# Substitutions in a minibinder against a Mycobacterium kyorinense protein kinase family protein

Target sequence (possibly one domain of the protein): MPAIPAQFFIDLTTVGGVSRTPAEFQHLLNHVSVLSARGVKLDDVQRYSLLREVASALAFLHKHGVCVGDISPKNLLFSLTPHEAVYFIDCDAMRINAVSALPQMETPGWDSPSGEERATIYTDSYKLGLLALRLLAGDHDTKNPHHIPATATDLLRQIITDTLTNQPHQRPLPEAWTYVLGHAIEHAQHQTKMGAANTPPTSVAL

Starting minibinder, 67 residues: SEEGETYTEEEYRRKKRELLRLFNRAAFIPIVGKSPAQEALLEEIIRQIDAVLEQLRRMGRAALRQR

Modelled complex:
Amino acid sequence: MPAIPAQFFIDLTTVGGVSRTPAEFQHLLNHVSVLSARGVKLDDVQRYSLLREVASALAFLHKHGVCVGDISPKNLLFSLTPHEAVYFIDCDAMRINAVSALPQMETPGWDSPSGEERATIYTDSYKLGLLALRLLAGDHDTKNPHHIPATATDLLRQIITDTLTNQPHQRPLPEAWTYVLGHAIEHAQHQTKMGAANTPPTSVAL
Amino acid sequence: SEEGETYTEEEYRRKKRELLRLFNRAAFIPIVGKSPAQEALLEEIIRQIDAVLEQLRRMGRAALRQR
Repeated sequence: MPAIPAQFFIDLTTVGGVSRTPAEFQHLLNHVSVLSARGVKLDDVQRYSLLREVASALAFLHKHGVCVGDISPKNLLFSLTPHEAVYFIDCDAMRINAVSALPQMETPGWDSPSGEERATIYTDSYKLGLLALRLLAGDHDTKNPHHIPATATDLLRQIITDTLTNQPHQRPLPEAWTYVLGHAIEHAQHQTKMGAANTPPTSVAL
Repeated sequence: SEEGETYTEEEYRRKKRELLRLFNRAAFIPIVGKSPAQEALLEEIIRQIDAVLEQLRRMGRAALRQR
């Protein structure tokens, strides 16, 4: 088994001290107060960038007839330095040209919708939607699109909602996600620049 | 050859891990602004991905025949 590149390890602050561990997405699905306590700095531009990397990866794999199947926060690693990047570490549920020689297993809480065939472009897309919702909400378990922060663009809120609620043939696919996330990144970067330039004088000592 | 071929679950998993390793390498090459060397590397990785996919398709067909 090839070694995981060093950029996909992080230092987490825990009760016992600082521990170097694989940078699983599960560490990012927490409320900002938990992230801060663990020494993880993460903003919305980085969240959108990581999701875009996942979407781009899925679009590429699907183009080559590969569906991942068991998309979950333990099966994805992240890096924030030097740039946002993702790394896939489990392929047991992978389906090649609609064929699988192995059982289609899923991670609890990251199941395909009831009645859908597992490991398709549609179930991969659905799980991208779950990942996006939970990463943005800071919650491991939510299925409720109302938990998406108000700062998300209307397009991003819409694609998450459609991905989680539409029938498979109407579900947005990963390529569409790349455009919506690109828009969300640009919007968030513009808001950051405007906020920095126009910060109210509340930071002035009173 | 497809005739009489059998594959263990571990051989199939090992081949899928090879595919994933190649895919992870390709993902680090920029989509825009590639150098000629990066473009050549990406083309080689894609050729290797295609070869691994053909092996995986063969293994998958053989596994179905064993059922």

The binder's first helix lay across a target strand (Tyr87, Phe88) and the following loop (Ile89 to Leu102). Its second helix met that loop and a target helix bearing Phe60 and His64. All structures and outcomes were computed by prediction, and none was measured. Below, residues belong to the binder unless assigned to the target, and the incumbent is the best design so far.

## Step 1: K16I and N24L

In the first helix, Lys16 hydrogen-bonded to the target backbone at Cys91, Asp92 and Met94, and Asn24 did so at target Phe88. Replacing both made predicted binding far weaker. No reliable pose emerged, but neither hydrocarbon side chain could supply those bonds.

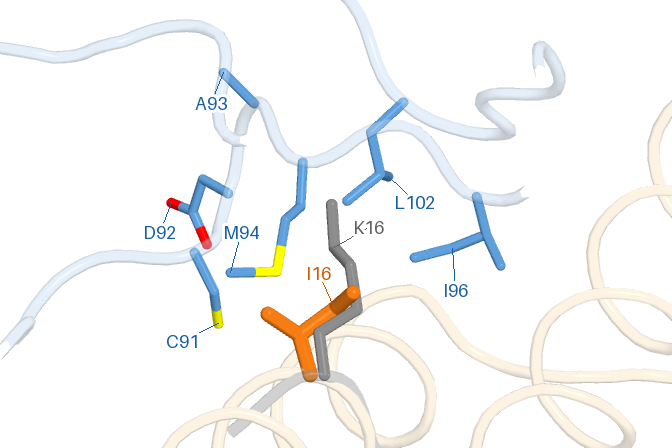
K16I laid onto the earlier pose near target Cys91, Asp92 and Met94, with the old side chain gray, the new one orange and target residues blue. Throughout, dashed lines are the polar contacts of just the one model drawn; the discussion ignores those that don't recur across predictions.

## Step 2: L20V and F23Q

Leu20 rested on target Phe88, Ile89 and Asp90, and Phe23, a turn along, on target Ala57, Phe60, Leu61 and Phe88. The variant scored below the incumbent and could not be placed with confidence. A shorter side chain and a polar one may have covered this largely hydrophobic patch poorly.

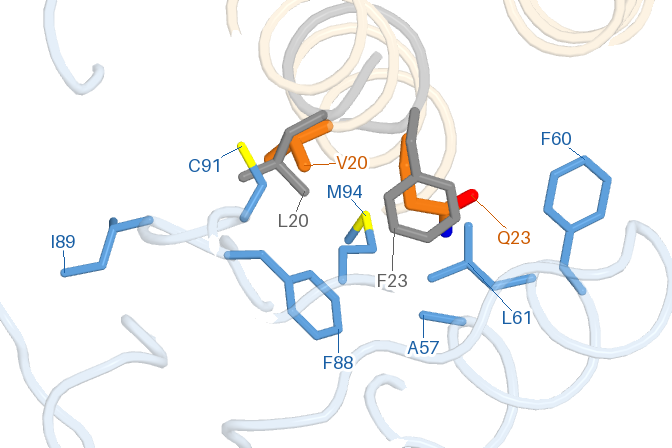
L20V and F23Q beside target Phe60, Leu61 and Phe88.

## Step 3: L20K and L64Y

Leu20, by the target strand, changed together with second-helix Leu64, which touched target Val99. Predicted binding was reduced. The pose was uncertain; burying a charge near target Phe88 is one possible cost.

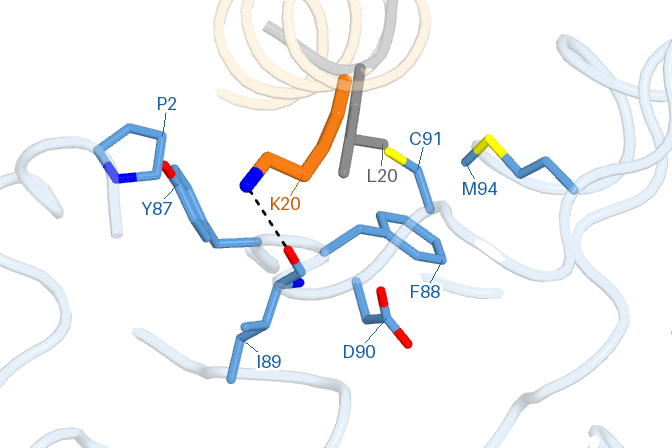
L20K near target Phe88, Ile89 and Asp90.

## Step 4: R17K and L20F

Arg17 lay against target Cys91, one helical turn from Leu20. These substitutions were expected to reduce affinity. No dependable model resulted, though phenylalanine may have been too bulky for leucine's place.

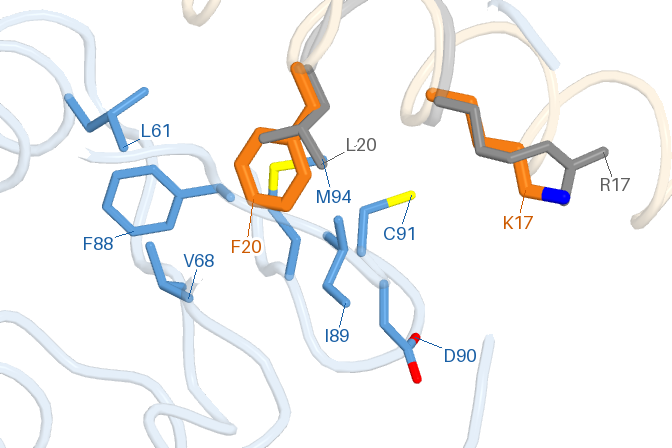
L20F and R17K with target Phe88, Asp90 and Cys91.

## Step 5: K16A

This substitution removed the amine through which Lys16 bonded to the target loop. Predicted binding was essentially unchanged, and the incumbent stayed. Ala16 still touched target Cys91, and Leu20 gained target Met94. The hydrogen bonds thus seemed dispensable in this background, perhaps offset by the new packing.

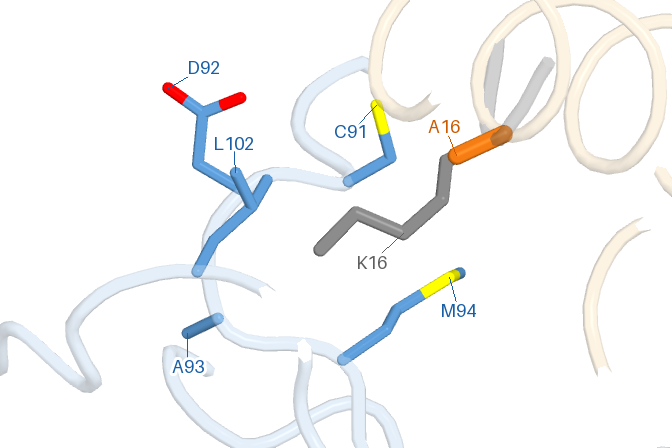
K16A beside target Cys91, Asp92 and Met94.

## Step 6: I46M and L53F

In the second helix, Ile46 grazed target His64, while Leu53 sat against target His64 and Ile96. Predicted binding was weaker after the exchange. Crowding by the ring was plausible, but there was no trustworthy pose to check.

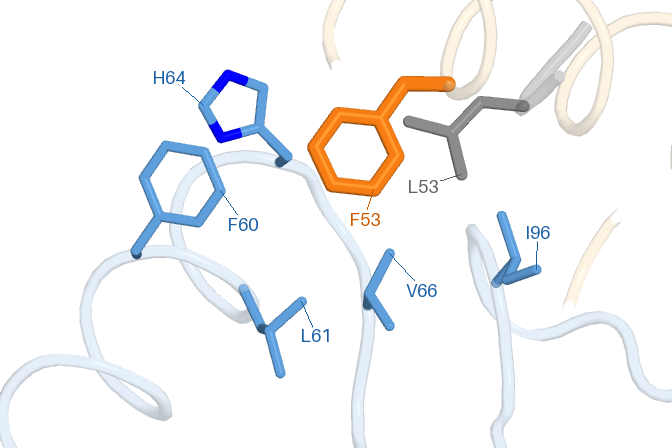
L53F near target His64, Val66 and Ile96.

## Step 7: Y12F and D50R

Tyr12 contacted target Ala101 and Leu102, and Asp50 lay at the edge of target His64. The pair scored below the incumbent. Phe12 kept only target Ala101, Arg50 remained peripheral, and Arg57 lost target Asn97, suggesting a looser hold on the loop.

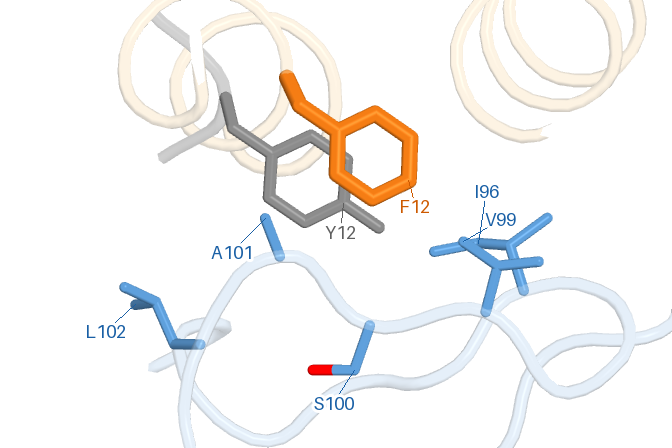
Y12F beside target Ala101 and Leu102.

## Step 8: Y12L and G60W

Tyr12, on the target loop, was replaced along with Gly60, which only brushed target Val99. Predicted binding fell. With the binder's placement unresolved, contacts could not explain why.

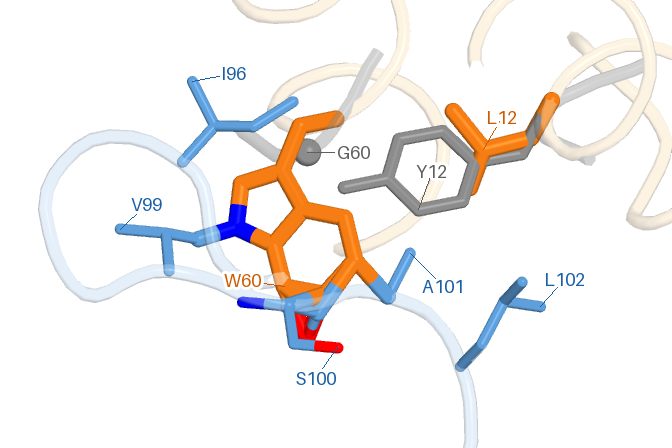
Y12L and G60W near target Val99, Ala101 and Leu102.

## Step 9: E9I and L20H

Glu9 touched target Leu102, and Leu20 covered the end of the target strand. Affinity was expected to drop with these substitutions. No clear pose was obtained. Every variant altering Leu20 had lost ground, hinting that leucine fitted best, although each carried a second substitution.

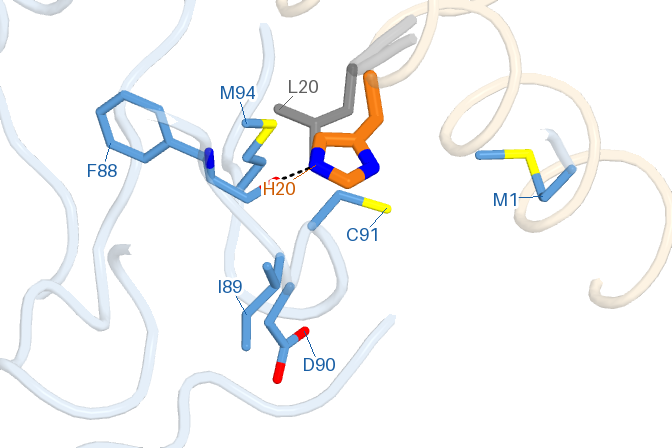
L20H with target Phe88, Ile89 and Asp90.

## Step 10: K16L

Lys16, the partner of the target loop's backbone, became leucine. The variant scored far below the incumbent and lacked a reliable pose. Because alanine had been tolerated, lost hydrogen bonds were an insufficient explanation; a branched, nonpolar side chain probably fitted badly against the polar backbone.

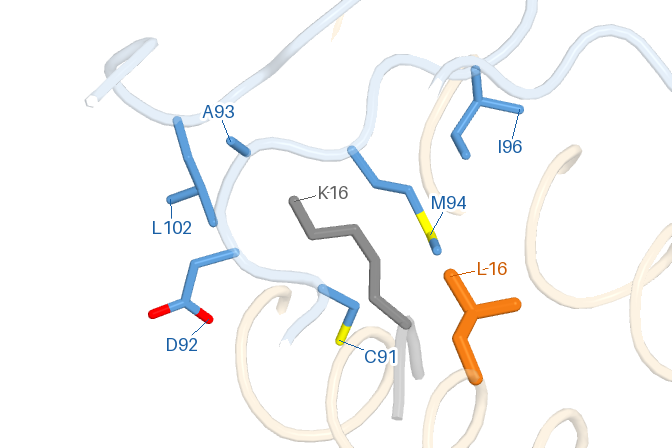
K16L laid onto the earlier pose near target Cys91, Asp92 and Met94.

## Step 11: E9W and A63I

Glu9 and Ala63, on different helices, touched target Leu102 and Ala101, respectively. Predicted binding improved, and this variant became the incumbent. Trp9 spanned both target residues, whereas Ile63 made only marginal contact with target Ala101 and Tyr12 lost it. The broad indole may have covered the loop better than glutamate, though neither substitution was tested alone.

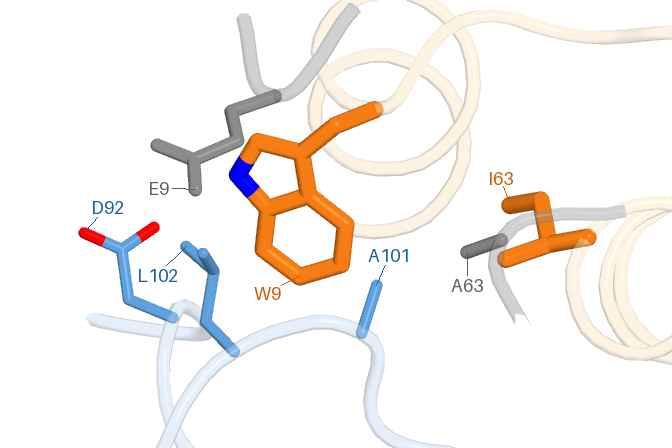
E9W and A63I beside target Ala101 and Leu102.

## Step 12: Y12F and K16A

Tyr12 now only skimmed target Ile96 and Val99, while Lys16 retained its backbone bonds. Changing both greatly reduced predicted binding. Phe12 settled against those two target residues, but Ala16 hardly reached the loop and Leu20 lost target Ile89. Lysine's bonds may have mattered more in this background, or once the tyrosine hydroxyl was gone.

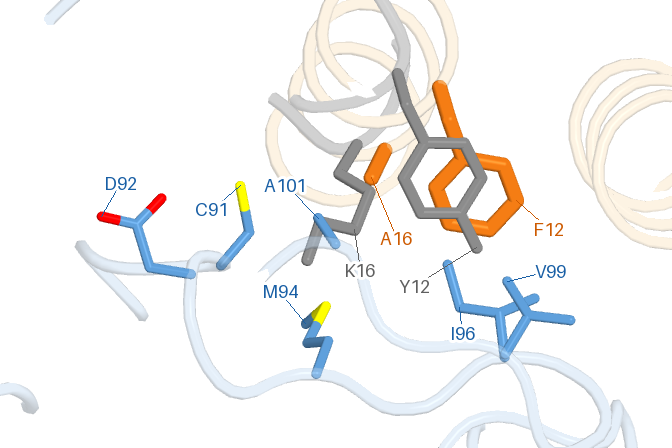
K16A and Y12F near target Cys91, Ile96 and Val99.

## Step 13: R17V and I31S

Arg17 leaned on target Cys91; Ile31, in the loop between the binder's helices, had no consistent partner. The pair was expected to enhance affinity and was carried forward. Val17 met target Met1, Ser31 hydrogen-bonded to target Glu53, and Phe28 and Ile46 gained target His83 and Phe60, respectively. A small hydroxyl donor suits a carboxylate and may have anchored the binder's loop, but valine's share could not be separated.

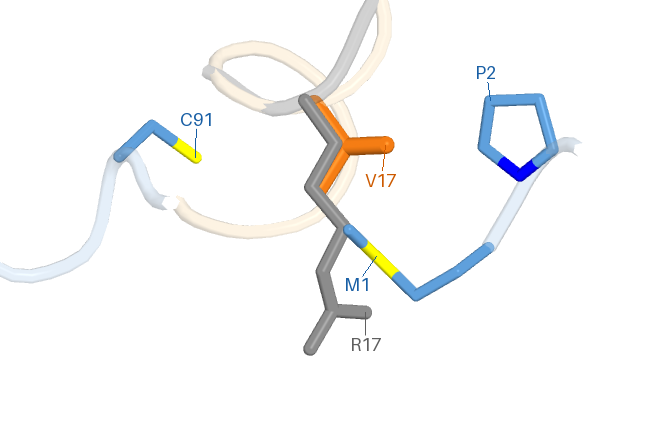
R17V with target Met1, Pro2 and Cys91.

## Step 14: N24M and R57S

Asn24 and Arg57 bonded to the target backbone at Phe88 and His64, respectively. Predicted binding was far weaker without them. Met24 still touched target Tyr87 and Ser57 bonded to target Asn97, but both backbone bonds disappeared, as did contacts with target His83. These losses probably outweighed the new bond.

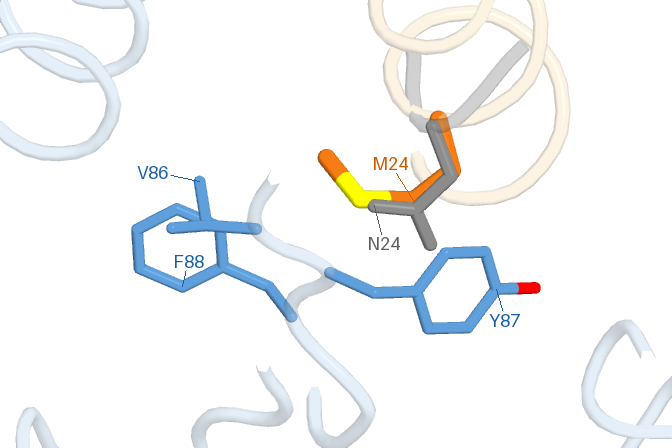
N24M beside target Val86, Tyr87 and Phe88.

## Step 15: R21K and N24Q

Arg21, against target Pro2, and Asn24, on the target strand, received chemically similar replacements. The result scored far below the incumbent. Lys21 made only glancing contacts, and Gln24 kept target Tyr87 without the backbone bond. An extra methylene may have put the amide out of register.

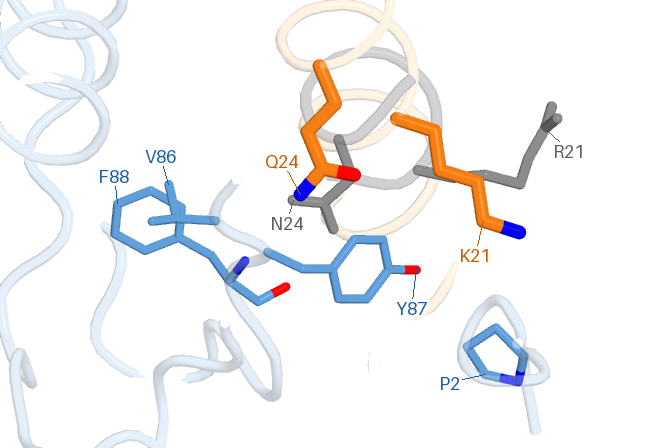
N24Q and R21K near target Pro2, Tyr87 and Phe88.

## Step 16: W9I and N24Y

Trp9 covered target Ala101 and Leu102, while Asn24 held the target strand. Predicted binding was reduced. Ile9 retained only target Leu102, and the pose shifted, with Tyr24 contacting target Pro5, Phe8 and Tyr87 and bonding to target Gln7. These contacts apparently did not compensate for the lost strand bond and packing.

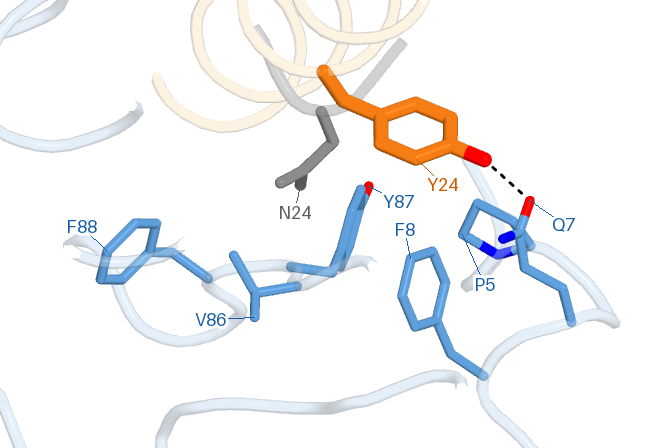
N24Y among target Pro5, Gln7, Phe8 and Tyr87.

## Step 17: N24H and L56R

Strand-bound Asn24 was replaced together with Leu56, which lay on target Ile96. A large loss of affinity was predicted, and the pose was uncertain. Histidine may have missed asparagine's bonding geometry, and arginine would bring charge to a hydrophobic contact.

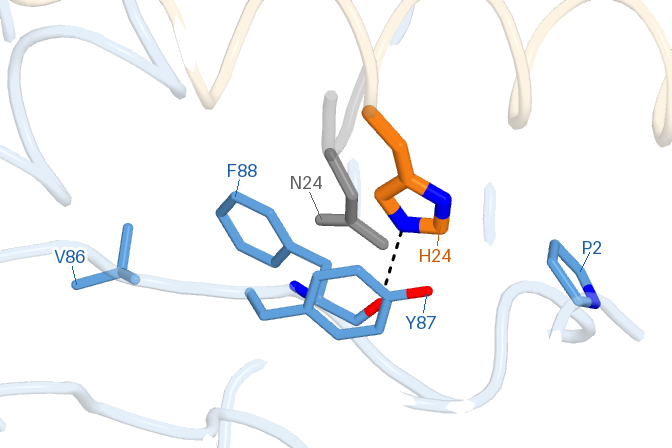
N24H beside target Tyr87 and Phe88.

## Step 18: F23I

Phe23 occupied the patch formed by target Ala57, Phe60, Leu61 and Phe88. With isoleucine, predicted binding was stronger, and the substitution was kept. Ile23 contacted target Leu61, Phe88 and Met94, while Lys16, Asn24 and Leu53 gained packing against target Cys91, Phe88 and Val66, respectively. The smaller hydrophobic side chain may have let both helices seat more closely.

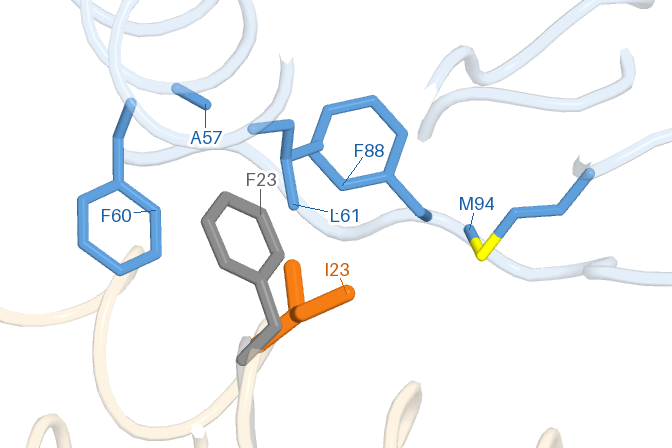
F23I among target Leu61, Phe88 and Met94.

## The resulting design and the target's preferences

The best design carried E9W, R17V, F23I, I31S and A63I. It scored far above the start, with a confidently predicted interface.

Final sequence: SEEGETYTWEEYRRKKVELLRLINRAAFIPSVGKSPAQEALLEEIIRQIDAVLEQLRRMGRAILRQR

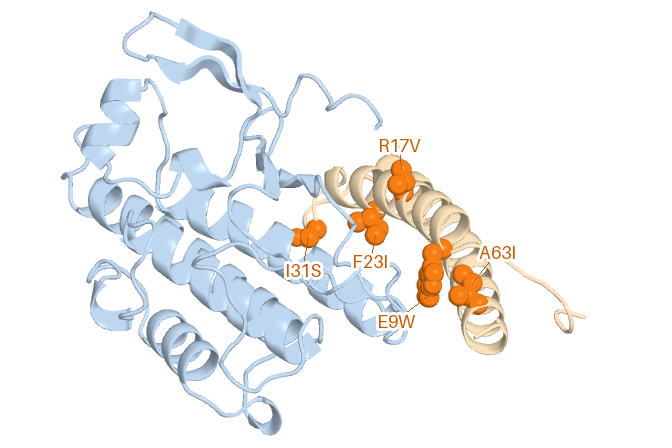
The final complex, with the target pale blue, the binder pale orange and side chains that differ from the start as orange spheres.

The predictions favored an aliphatic center, with Leu20 and Ile23 around target Phe88, flanked by Ile46, Ile49, Leu53 and Leu56 across target Phe60, His64 and Ile96. They also favored polar side chains able to reach the target backbone: Lys16 at the loop and the short amide of Asn24 at the strand. At the edges, the preferred designs had a broad aromatic at position 9 and a small hydrogen-bond donor at 31, although each arrived with another substitution.

The clearest feature to avoid was a branched hydrophobic residue at position 16; alanine there was tolerated alone in the starting design, but not later alongside Y12F. On the evidence of paired substitutions only, the predictions also disfavored replacing Leu20 or Asn24 and placing polar or charged side chains on the hydrophobic contacts at positions 20, 23 and 56.